# Designing a minibinder against a YlbF family regulator

The target is a YlbF family regulator from Planctomycetota, or possibly one domain of it.

Target sequence: MDDIVALAERLGKAIAASPQAAKLNAARKALEAEAETAQLLKDYNAQARKIAQLEDQQKPVEVQDKHKLEELHNRLAASQTFKSFTIAQVEYVDLMRKVNQAISRNIGEADRTRQPPAPA

Starting binder sequence: MSEEEEEVLEMITYRNMLDLYEELEERGEGGASIEAYREILREFRETFDRKGPKYFTPEEIERFRRFFRRR

Computed backbone of the complex, before any changes:
């Protein structure tokens, strides 16, 4: 029990020290430092929720509402900081997928259906 | 950032991953990079089914559903 937890703590430290974690942390800090991008994310969320609420209420979504959402998205997509953050997140998630796959291979279950245990 | 703002950032980032994936596909680029995007987006399907309607417009939902229908 304690050995398993100790190994998990060492794995967590290794992940935190990884280049992928460092790149994601730096990209997140850069994103948070750009007030314009942070405001764009808030504006995008508000506009997307407005459209979703109109659809849920079966009210018309006007062409201007859709154009505003597209403009907000285009401004976000033009942000090199947001693009860099997205790329860094893909790399970090890919690392975590590989870690989880390595764990699952050694437990013998997570991604497979109804197979017999392998003999030791 | 608040917890709600962090969740919005996460969900919008997956939407941006779809955009970047579509750019790579349109340019005909292949290799490990586009495959990572594809696999991550495929694995997002379960989260999308639970949370997507709260964070995405109907048009964005249809874009994700079109991606998930592809073989």
């Amino acid at each position: 029990m304690d050995d398993i937890v100790a190994l998990a703590e060492r794995l967590g430290k290794a992940i935190a020290a990884s280049p992928q974690a460092a790149k994601l942390n730096a990209a997140r800090k850069a994103l948070e430092a750009e007030a314009e991008t942070a405001q764009l994310l808030k504006d995008y969320n508000a506009q997307a929720r407005k459209i979703a609420q109109l659809e849920d209420q079966q009210k018309p979504v006007e062409v201007q509402d859709k154009h505003k959402l597209e403009e907000l998205h285009n401004r976000l997509a033009a942000s090199q900081t947001f693009k860099s953050f997205t790329i860094a997140q893909v790399e970090y998630v890919d690392l975590m997928r590989k870690v989880n796959q390595a764990i699952s291979r050694n437990i013998g279950e997570a991604d497979r259906t109804r197979q017999p245990p392998a003999p030791a | 950032m608040s917890e709600e703002e962090e969740e919005v950032l996460e969900m919008i980032t997956y939407r941006n991953m779809l955009d970047l994936y579509e750019e790579l596909e349109e340019r005909g680029e292949g290799g490990a990079s586009i495959e990572a995007y594809r696999e991550i987006l495929r694995e997002f399907r379960e989260t999308f089914d639970r949370k997507g309607p709260k964070y995405f417009t109907p048009e964005e939902i249809e874009r994700f559903r079109r991606f998930f229908r592809r073989r």

All structures and binding outcomes here are computed rather than measured.

## Candidate 1: Glu23Gln and Glu39Arg

This pair of binder substitutions is predicted to be highly damaging, and no reliable complex emerges. Glu23, in the binder's first helix, has no stable contact to lose, but Glu39 in the second forms a salt bridge with target Arg97. Arginine would turn that attraction into repulsion, making it the likelier culprit.

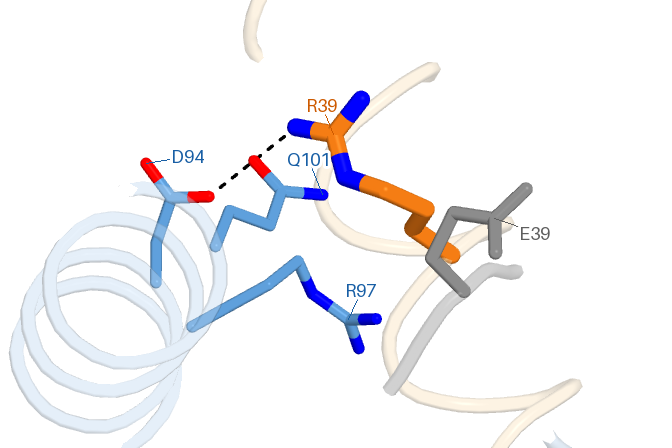
Glu39Arg near target Asp94, Arg97 and Gln101, with the old side chain in gray, the new one in orange and target residues in blue. Dashes in these pictures mark polar contacts in a single prediction; the text follows the consensus of the predictions, so the two can differ.

## Candidate 2: Met17Tyr and Tyr37Asp

Computed binding goes down sharply with Met17Tyr and Tyr37Asp, leaving the binder's position uncertain. In the parent sequence, both residues rest against target Val90, and Met17 also reaches Gln89. Tyrosine may be too bulky at 17, while aspartate at 37 would put a charge against a nonpolar surface.

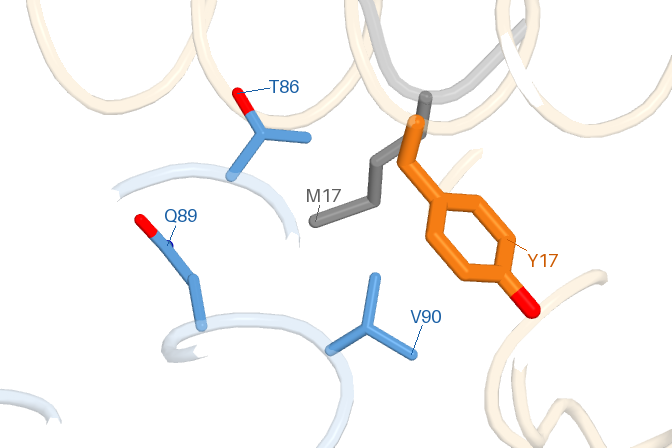
Met17Tyr overlaid on the parent's pose, with target Thr86, Gln89 and Val90.

## Candidate 3: Ile12Thr and Met17Lys

Together, Ile12Thr and Met17Lys are expected to reduce affinity greatly, and the model finds no convincing arrangement. The parent's Ile12 lies against the target's aromatic Tyr44 and Phe82. Threonine is smaller and more polar, and lysine brings a charge toward target Val90, so either could undermine hydrophobic contact along the first helix.

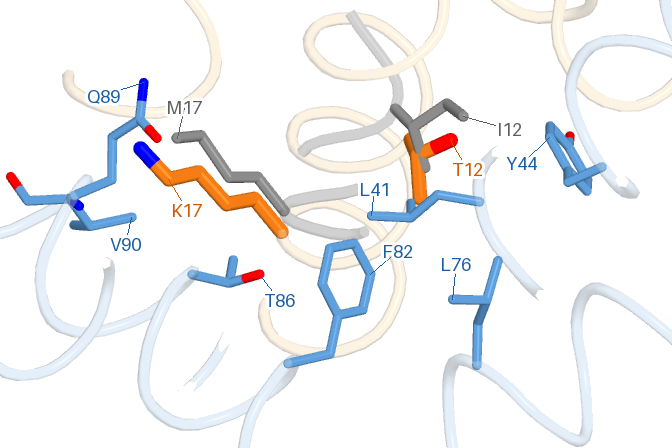
Ile12Thr and Met17Lys overlaid on the parent's pose, with target residues including Tyr44, Phe82 and Val90.

## Candidate 4: Glu10Asp and Phe56Trp

The modelled interaction gets much weaker with Glu10Asp and Phe56Trp, and no dependable binding mode remains. Neither Glu10 in the first helix nor Phe56 in a loop touches the target consistently, so the contacts do not explain the result. Aspartate's lower helix propensity or tryptophan's bulk might disturb the binder's own fold.

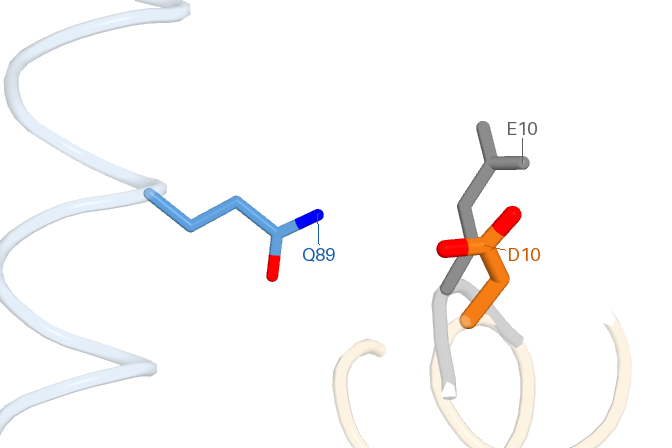
Glu10Asp beside target Gln89.

## Candidate 5: Leu9Arg and Glu39Lys

Combining Leu9Arg with Glu39Lys is predicted to be severely damaging, with no trustworthy placement of the binder. Leu9, in the first helix, normally nestles among target Leu31, Leu41 and Phe85, an oily setting poorly suited to a charge. Lysine at 39 would also replace the salt bridge to target Arg97 with repulsion. Both could contribute.

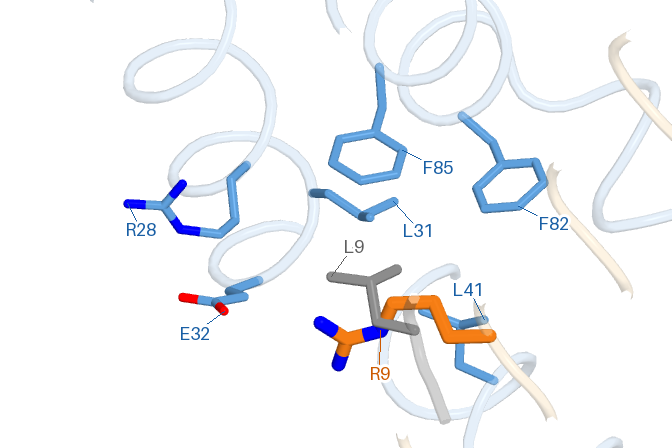
Leu9Arg among target residues including Leu31, Leu41 and Phe85.

## Candidate 6: Ile12Leu and Lys54Arg

Ile12Leu with Lys54Arg is expected to enhance affinity, and this becomes the parent sequence. Leucine keeps the contacts with target Tyr44 and Phe82 and adds His73 and Leu76, suggesting that branching farther from the backbone suits this pocket. At the end of the second helix, Lys54 only grazes target Arg49, whereas Arg54 forms a salt bridge with target Asp56.

Elsewhere, binder Glu60 gains a hydrogen bond to target His73, and binder Thr13 leaves target Phe85. The credit cannot be divided between the substitutions.

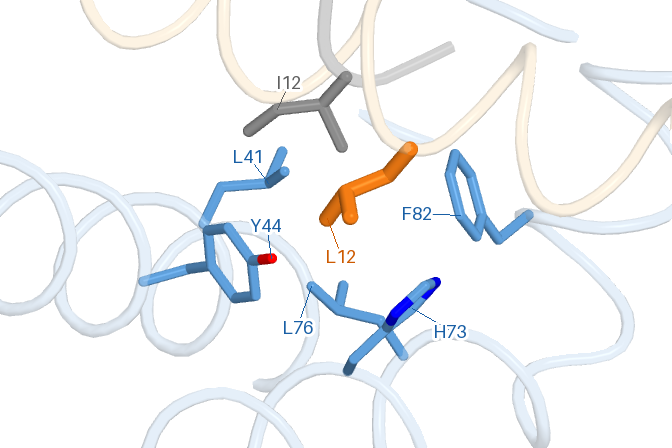
Ile12Leu with target Leu41, Tyr44, His73, Leu76 and Phe82.

## Candidate 7: Leu9Phe and Ala36Lys

Computed binding goes down with Leu9Phe and Ala36Lys. Phenylalanine retains target Leu41 and Phe85 but gives up Leu31 and Phe82, and binder Glu6 loses its salt bridge to target Arg28. In the second helix, Lys36 keeps alanine's contact with target Asp94 and adds a salt bridge to Glu91. In this pose, a poorer fit around position 9 may outweigh that gain.

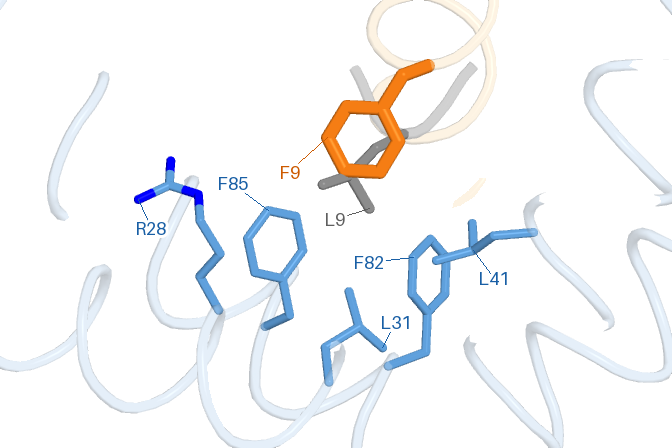
Leu9Phe with target Arg28, Leu31, Leu41, Phe82 and Phe85.

## Candidate 8: Leu9Phe and Ile40Phe

Pairing Leu9Phe with Ile40Phe makes the modelled interaction far weaker, and the binder cannot be placed reliably. The parent's Ile40, in the second helix, fits against target Val90 and Val93. A rigid ring may crowd those valines, although the simultaneous change to Leu9's hydrophobic contacts leaves the cause open.

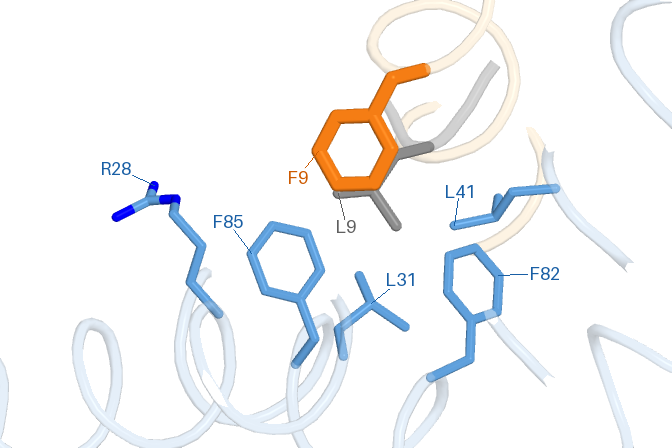
Leu9Phe near target Arg28, Leu31, Leu41, Phe82 and Phe85.

## Candidate 9: Glu5Arg and Glu60Tyr

A large loss of affinity is expected from Glu5Arg and Glu60Tyr, which yield no credible complex. Glu5, early in the first helix, sits against target Lys42, whose positive charge could repel arginine. Glu60, in the third helix, hydrogen-bonds to target His73, and tyrosine may be unable to reproduce that geometry.

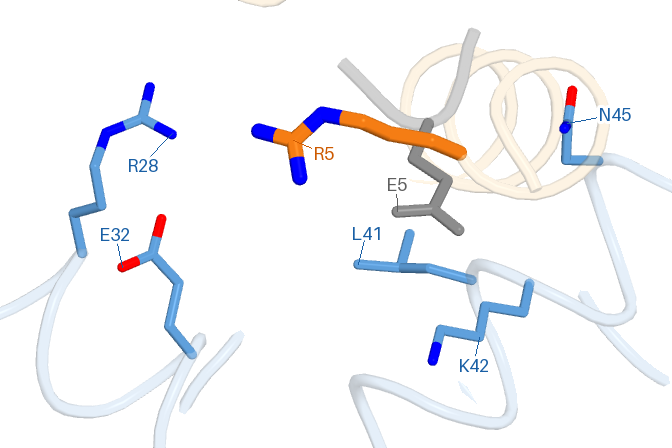
Glu5Arg overlaid on the parent's pose, with target residues including Arg28, Lys42 and Asn45.

## Candidate 10: Leu9Arg and Arg15Trp

With Leu9Arg and Arg15Trp, computed binding falls steeply and the pose is unresolved. Arginine again puts a charge where leucine meets a hydrophobic patch on the target. Farther along the first helix, Arg15 touches and hydrogen-bonds to target His73, an arrangement that the stiffer tryptophan probably cannot copy.

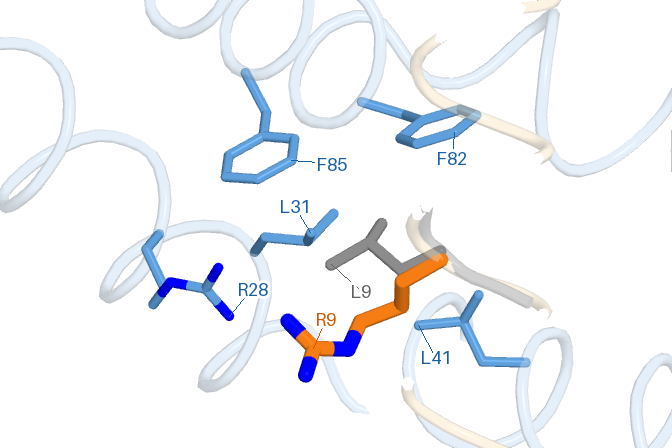
Leu9Arg overlaid on the parent's pose, with target Arg28, Leu31, Leu41, Phe82 and Phe85.

## Candidate 11: Val8Ile and Leu9Ala

Val8Ile plus Leu9Ala is predicted to be strongly damaging. The binder shifts, and position 8 trades target Tyr44 for Ala48 and Arg49 while keeping Asn45. Ala9 holds none of leucine's contacts with target Leu31, Leu41, Phe82 and Phe85. New polar links, including a salt bridge from binder Glu5 to target Arg49, apparently cannot make up for the missing hydrophobic bulk.

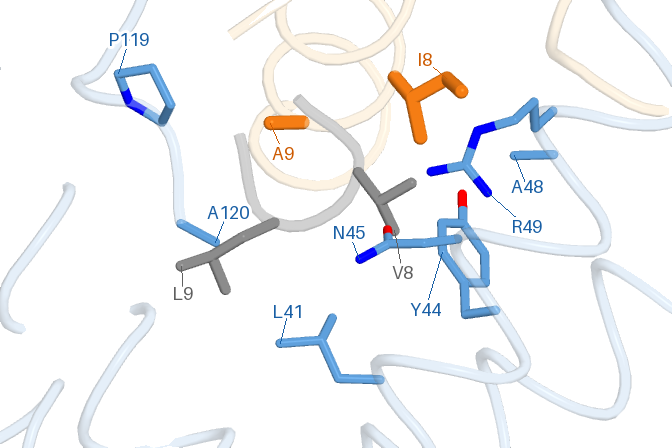
Val8Ile and Leu9Ala with target residues including Leu41, Tyr44, Asn45, Ala48 and Arg49.

## Candidate 12: Asn16Phe and Leu20Tyr

The modelled interaction weakens considerably with Asn16Phe and Leu20Tyr, both in the first helix. Phe16 touches target His73, Ala77 and Phe82 but forfeits asparagine's hydrogen bond to Thr86. Tyr20 only brushes target Lys83 and Thr86, where leucine sat firmly against Thr86. Binder Glu39 also loses its salt bridge to target Arg97, so the rings may be holding the binder away from the target helix.

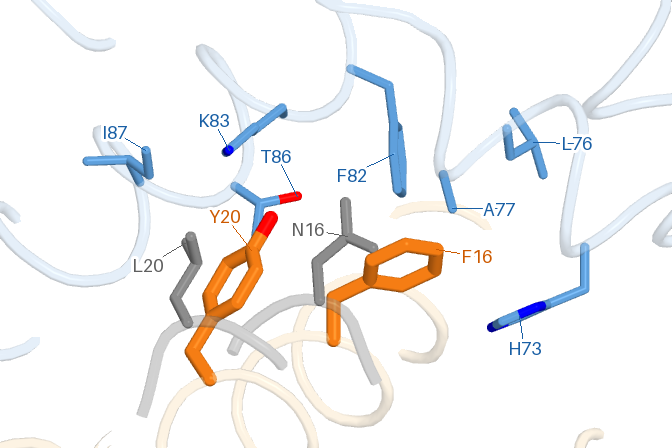
Asn16Phe and Leu20Tyr with target residues including His73, Phe82, Lys83 and Thr86.

## Candidate 13: Leu9Phe, Asn16Ser and Met17Ala

The combination of Leu9Phe, Asn16Ser and Met17Ala is predicted to be advantageous, and it becomes the parent sequence. The binder shifts, taking position 9 from its hydrophobic patch to target Gln89. Ser16 still touches target Phe82 and Thr86, but its hydrogen bond goes to His73 instead of Thr86. Ala17 only skims target Thr86 and Val90, which methionine contacted fully.

Binder Glu4 and Val8 gain contacts with target Ala52 and Ala48, respectively. Smaller residues at 16 and 17 may let the helix settle differently, which could explain why Phe9 is accommodated here.

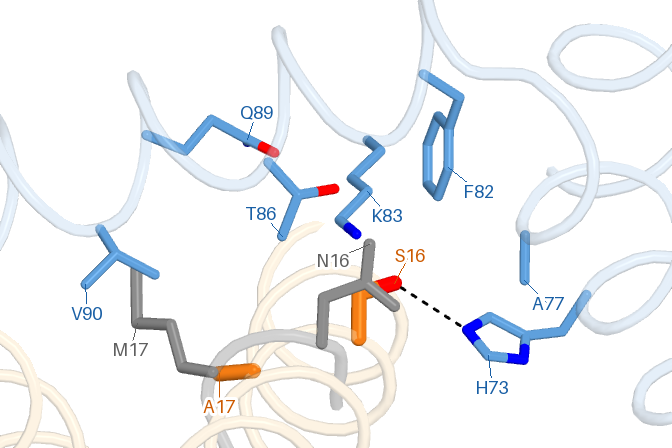
Asn16Ser and Met17Ala with target residues including His73, Phe82, Thr86 and Val90.

## Candidate 14: Phe9Lys, Glu43Gln and Glu60Asp

Affinity is expected to drop sharply with Phe9Lys, Glu43Gln and Glu60Asp, and no binding mode is well supported. Lysine removes the ring lying against target Gln89. Glutamine neutralizes a second-helix acid beside target Arg97, while aspartate shortens the side chain at 60 without removing its like charge near target Glu70. Any of these could matter.

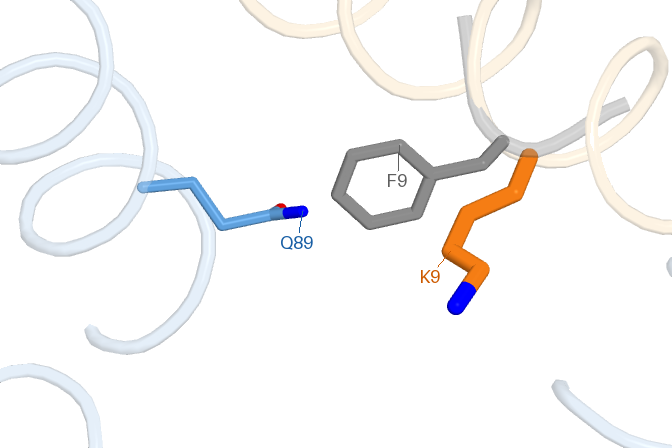
Phe9Lys overlaid on the parent's pose, beside target Gln89.

## Candidate 15: Tyr55Phe, Phe56Arg and Thr57Ser

Computed binding goes far down with Tyr55Phe, Phe56Arg and Thr57Ser, where the second helix runs into a loop. Phe55 keeps target Ile51 and gains Ala52 but loses Ala48 and Leu69. Arg56, like the phenylalanine before it, hardly reaches the target. Ser57 hydrogen-bonds to target Glu70 but lacks threonine's close fit against Lys66, His67 and Glu70. This end of the interface probably loosens as a result.

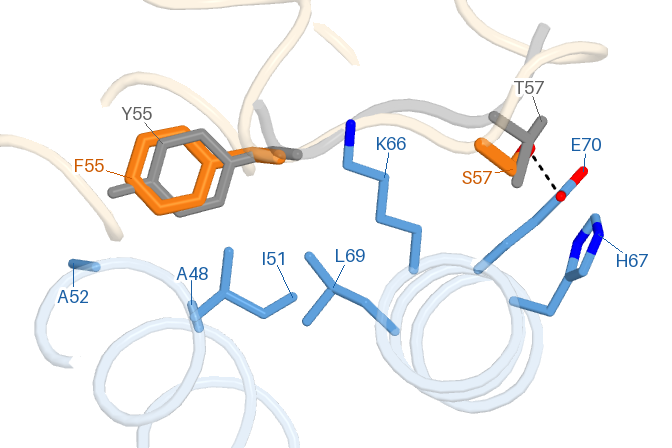
Tyr55Phe and Thr57Ser with target residues including Ile51, Lys66, Leu69 and Glu70.

## Candidate 16: Val8Ile and Ala36Lys

The modelled interaction gets stronger with Val8Ile and Ala36Lys, making this the parent sequence. Ile8 keeps target Ala48 and exchanges Tyr44 and Asn45 for Arg49. Lys36 retains target Asp94, reaches Val90 and forms a salt bridge with Glu91. Binder Glu43 also gains a salt bridge to target Arg97, while binder Glu5 loses its own to target Arg49.

Each substitution appeared earlier in a lower-ranked candidate, alongside a change to Leu9. Their value therefore seems to depend on the surrounding sequence and pose.

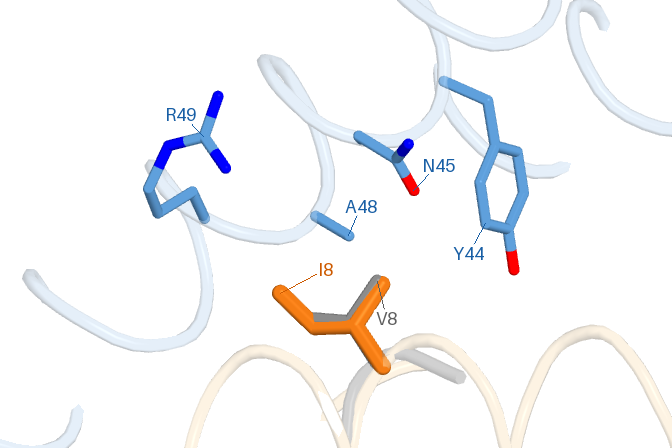
Val8Ile with target Tyr44, Asn45, Ala48 and Arg49.

## Candidate 17: Glu39Arg and Glu43Met

Glu39Arg with Glu43Met is predicted to be very damaging. Both of the parent's glutamates form salt bridges with target Arg97, and Glu43 also hydrogen-bonds to target Gln101. Arg39 now sets a positive charge near Arg97, while Met43 touches it without any charge pairing. Losing this electrostatic match is the likely cause.

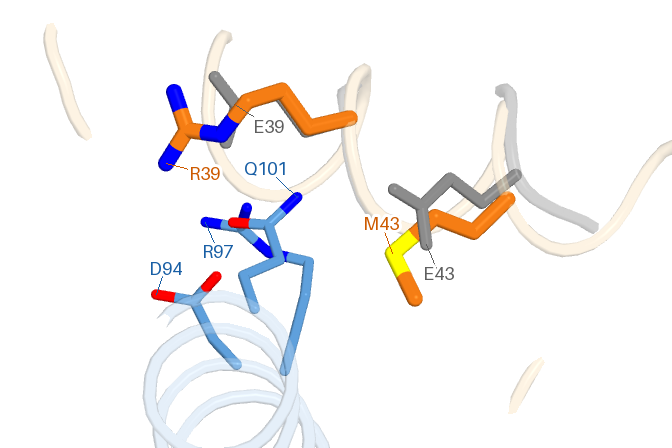
Glu39Arg and Glu43Met with target Asp94, Arg97 and Gln101.

## The final design

Candidate 16 is the best overall, with a confidently modelled interface and much stronger predicted binding than the starting binder. It carries Val8Ile, Leu9Phe, Ile12Leu, Asn16Ser, Met17Ala, Ala36Lys and Lys54Arg.

Final sequence: MSEEEEEIFEMLTYRSALDLYEELEERGEGGASIEKYREILREFRETFDRKGPRYFTPEEIERFRRFFRRR

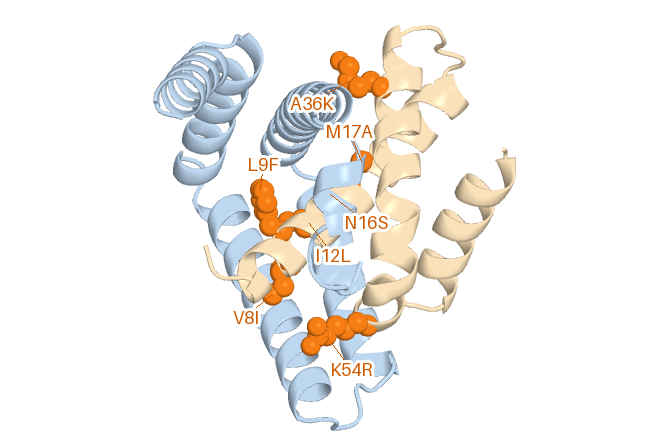
The final complex, with the target in pale blue, the binder in pale orange and side chains that differ from the start as orange spheres.

## What this target wants

Because the substitutions came in groups, preferences at single positions are inferences. Along the binder's first helix, the predictions favor hydrophobic side chains: Ile8 against target Ala48 and Arg49, Phe9 against Phe85 and Gln89, Leu12 against Tyr44 and Phe82, and Leu20 against Lys83 and Thr86. Between them, they favor small residues at 16 and 17, with Ser16 hydrogen-bonding to target His73.

On the second helix, they favor Tyr37 and Ile40 covering target Val90, flanked by complementary charges: Lys36 for target Glu91, and Glu39 and Glu43 for target Arg97. At the far end, binder Arg54 pairs with target Asp56, Tyr55 covers target Ile51 and Leu69, and Thr57 fits against target Lys66, His67 and Glu70.

The predictions argue against a positive charge or alanine at binder position 9, a polar residue at 12, and aromatic rings at 16, 17, 20 or 40. They also consistently favor keeping the acids that face target Arg97, as every candidate that reverses or neutralizes one has far weaker computed binding.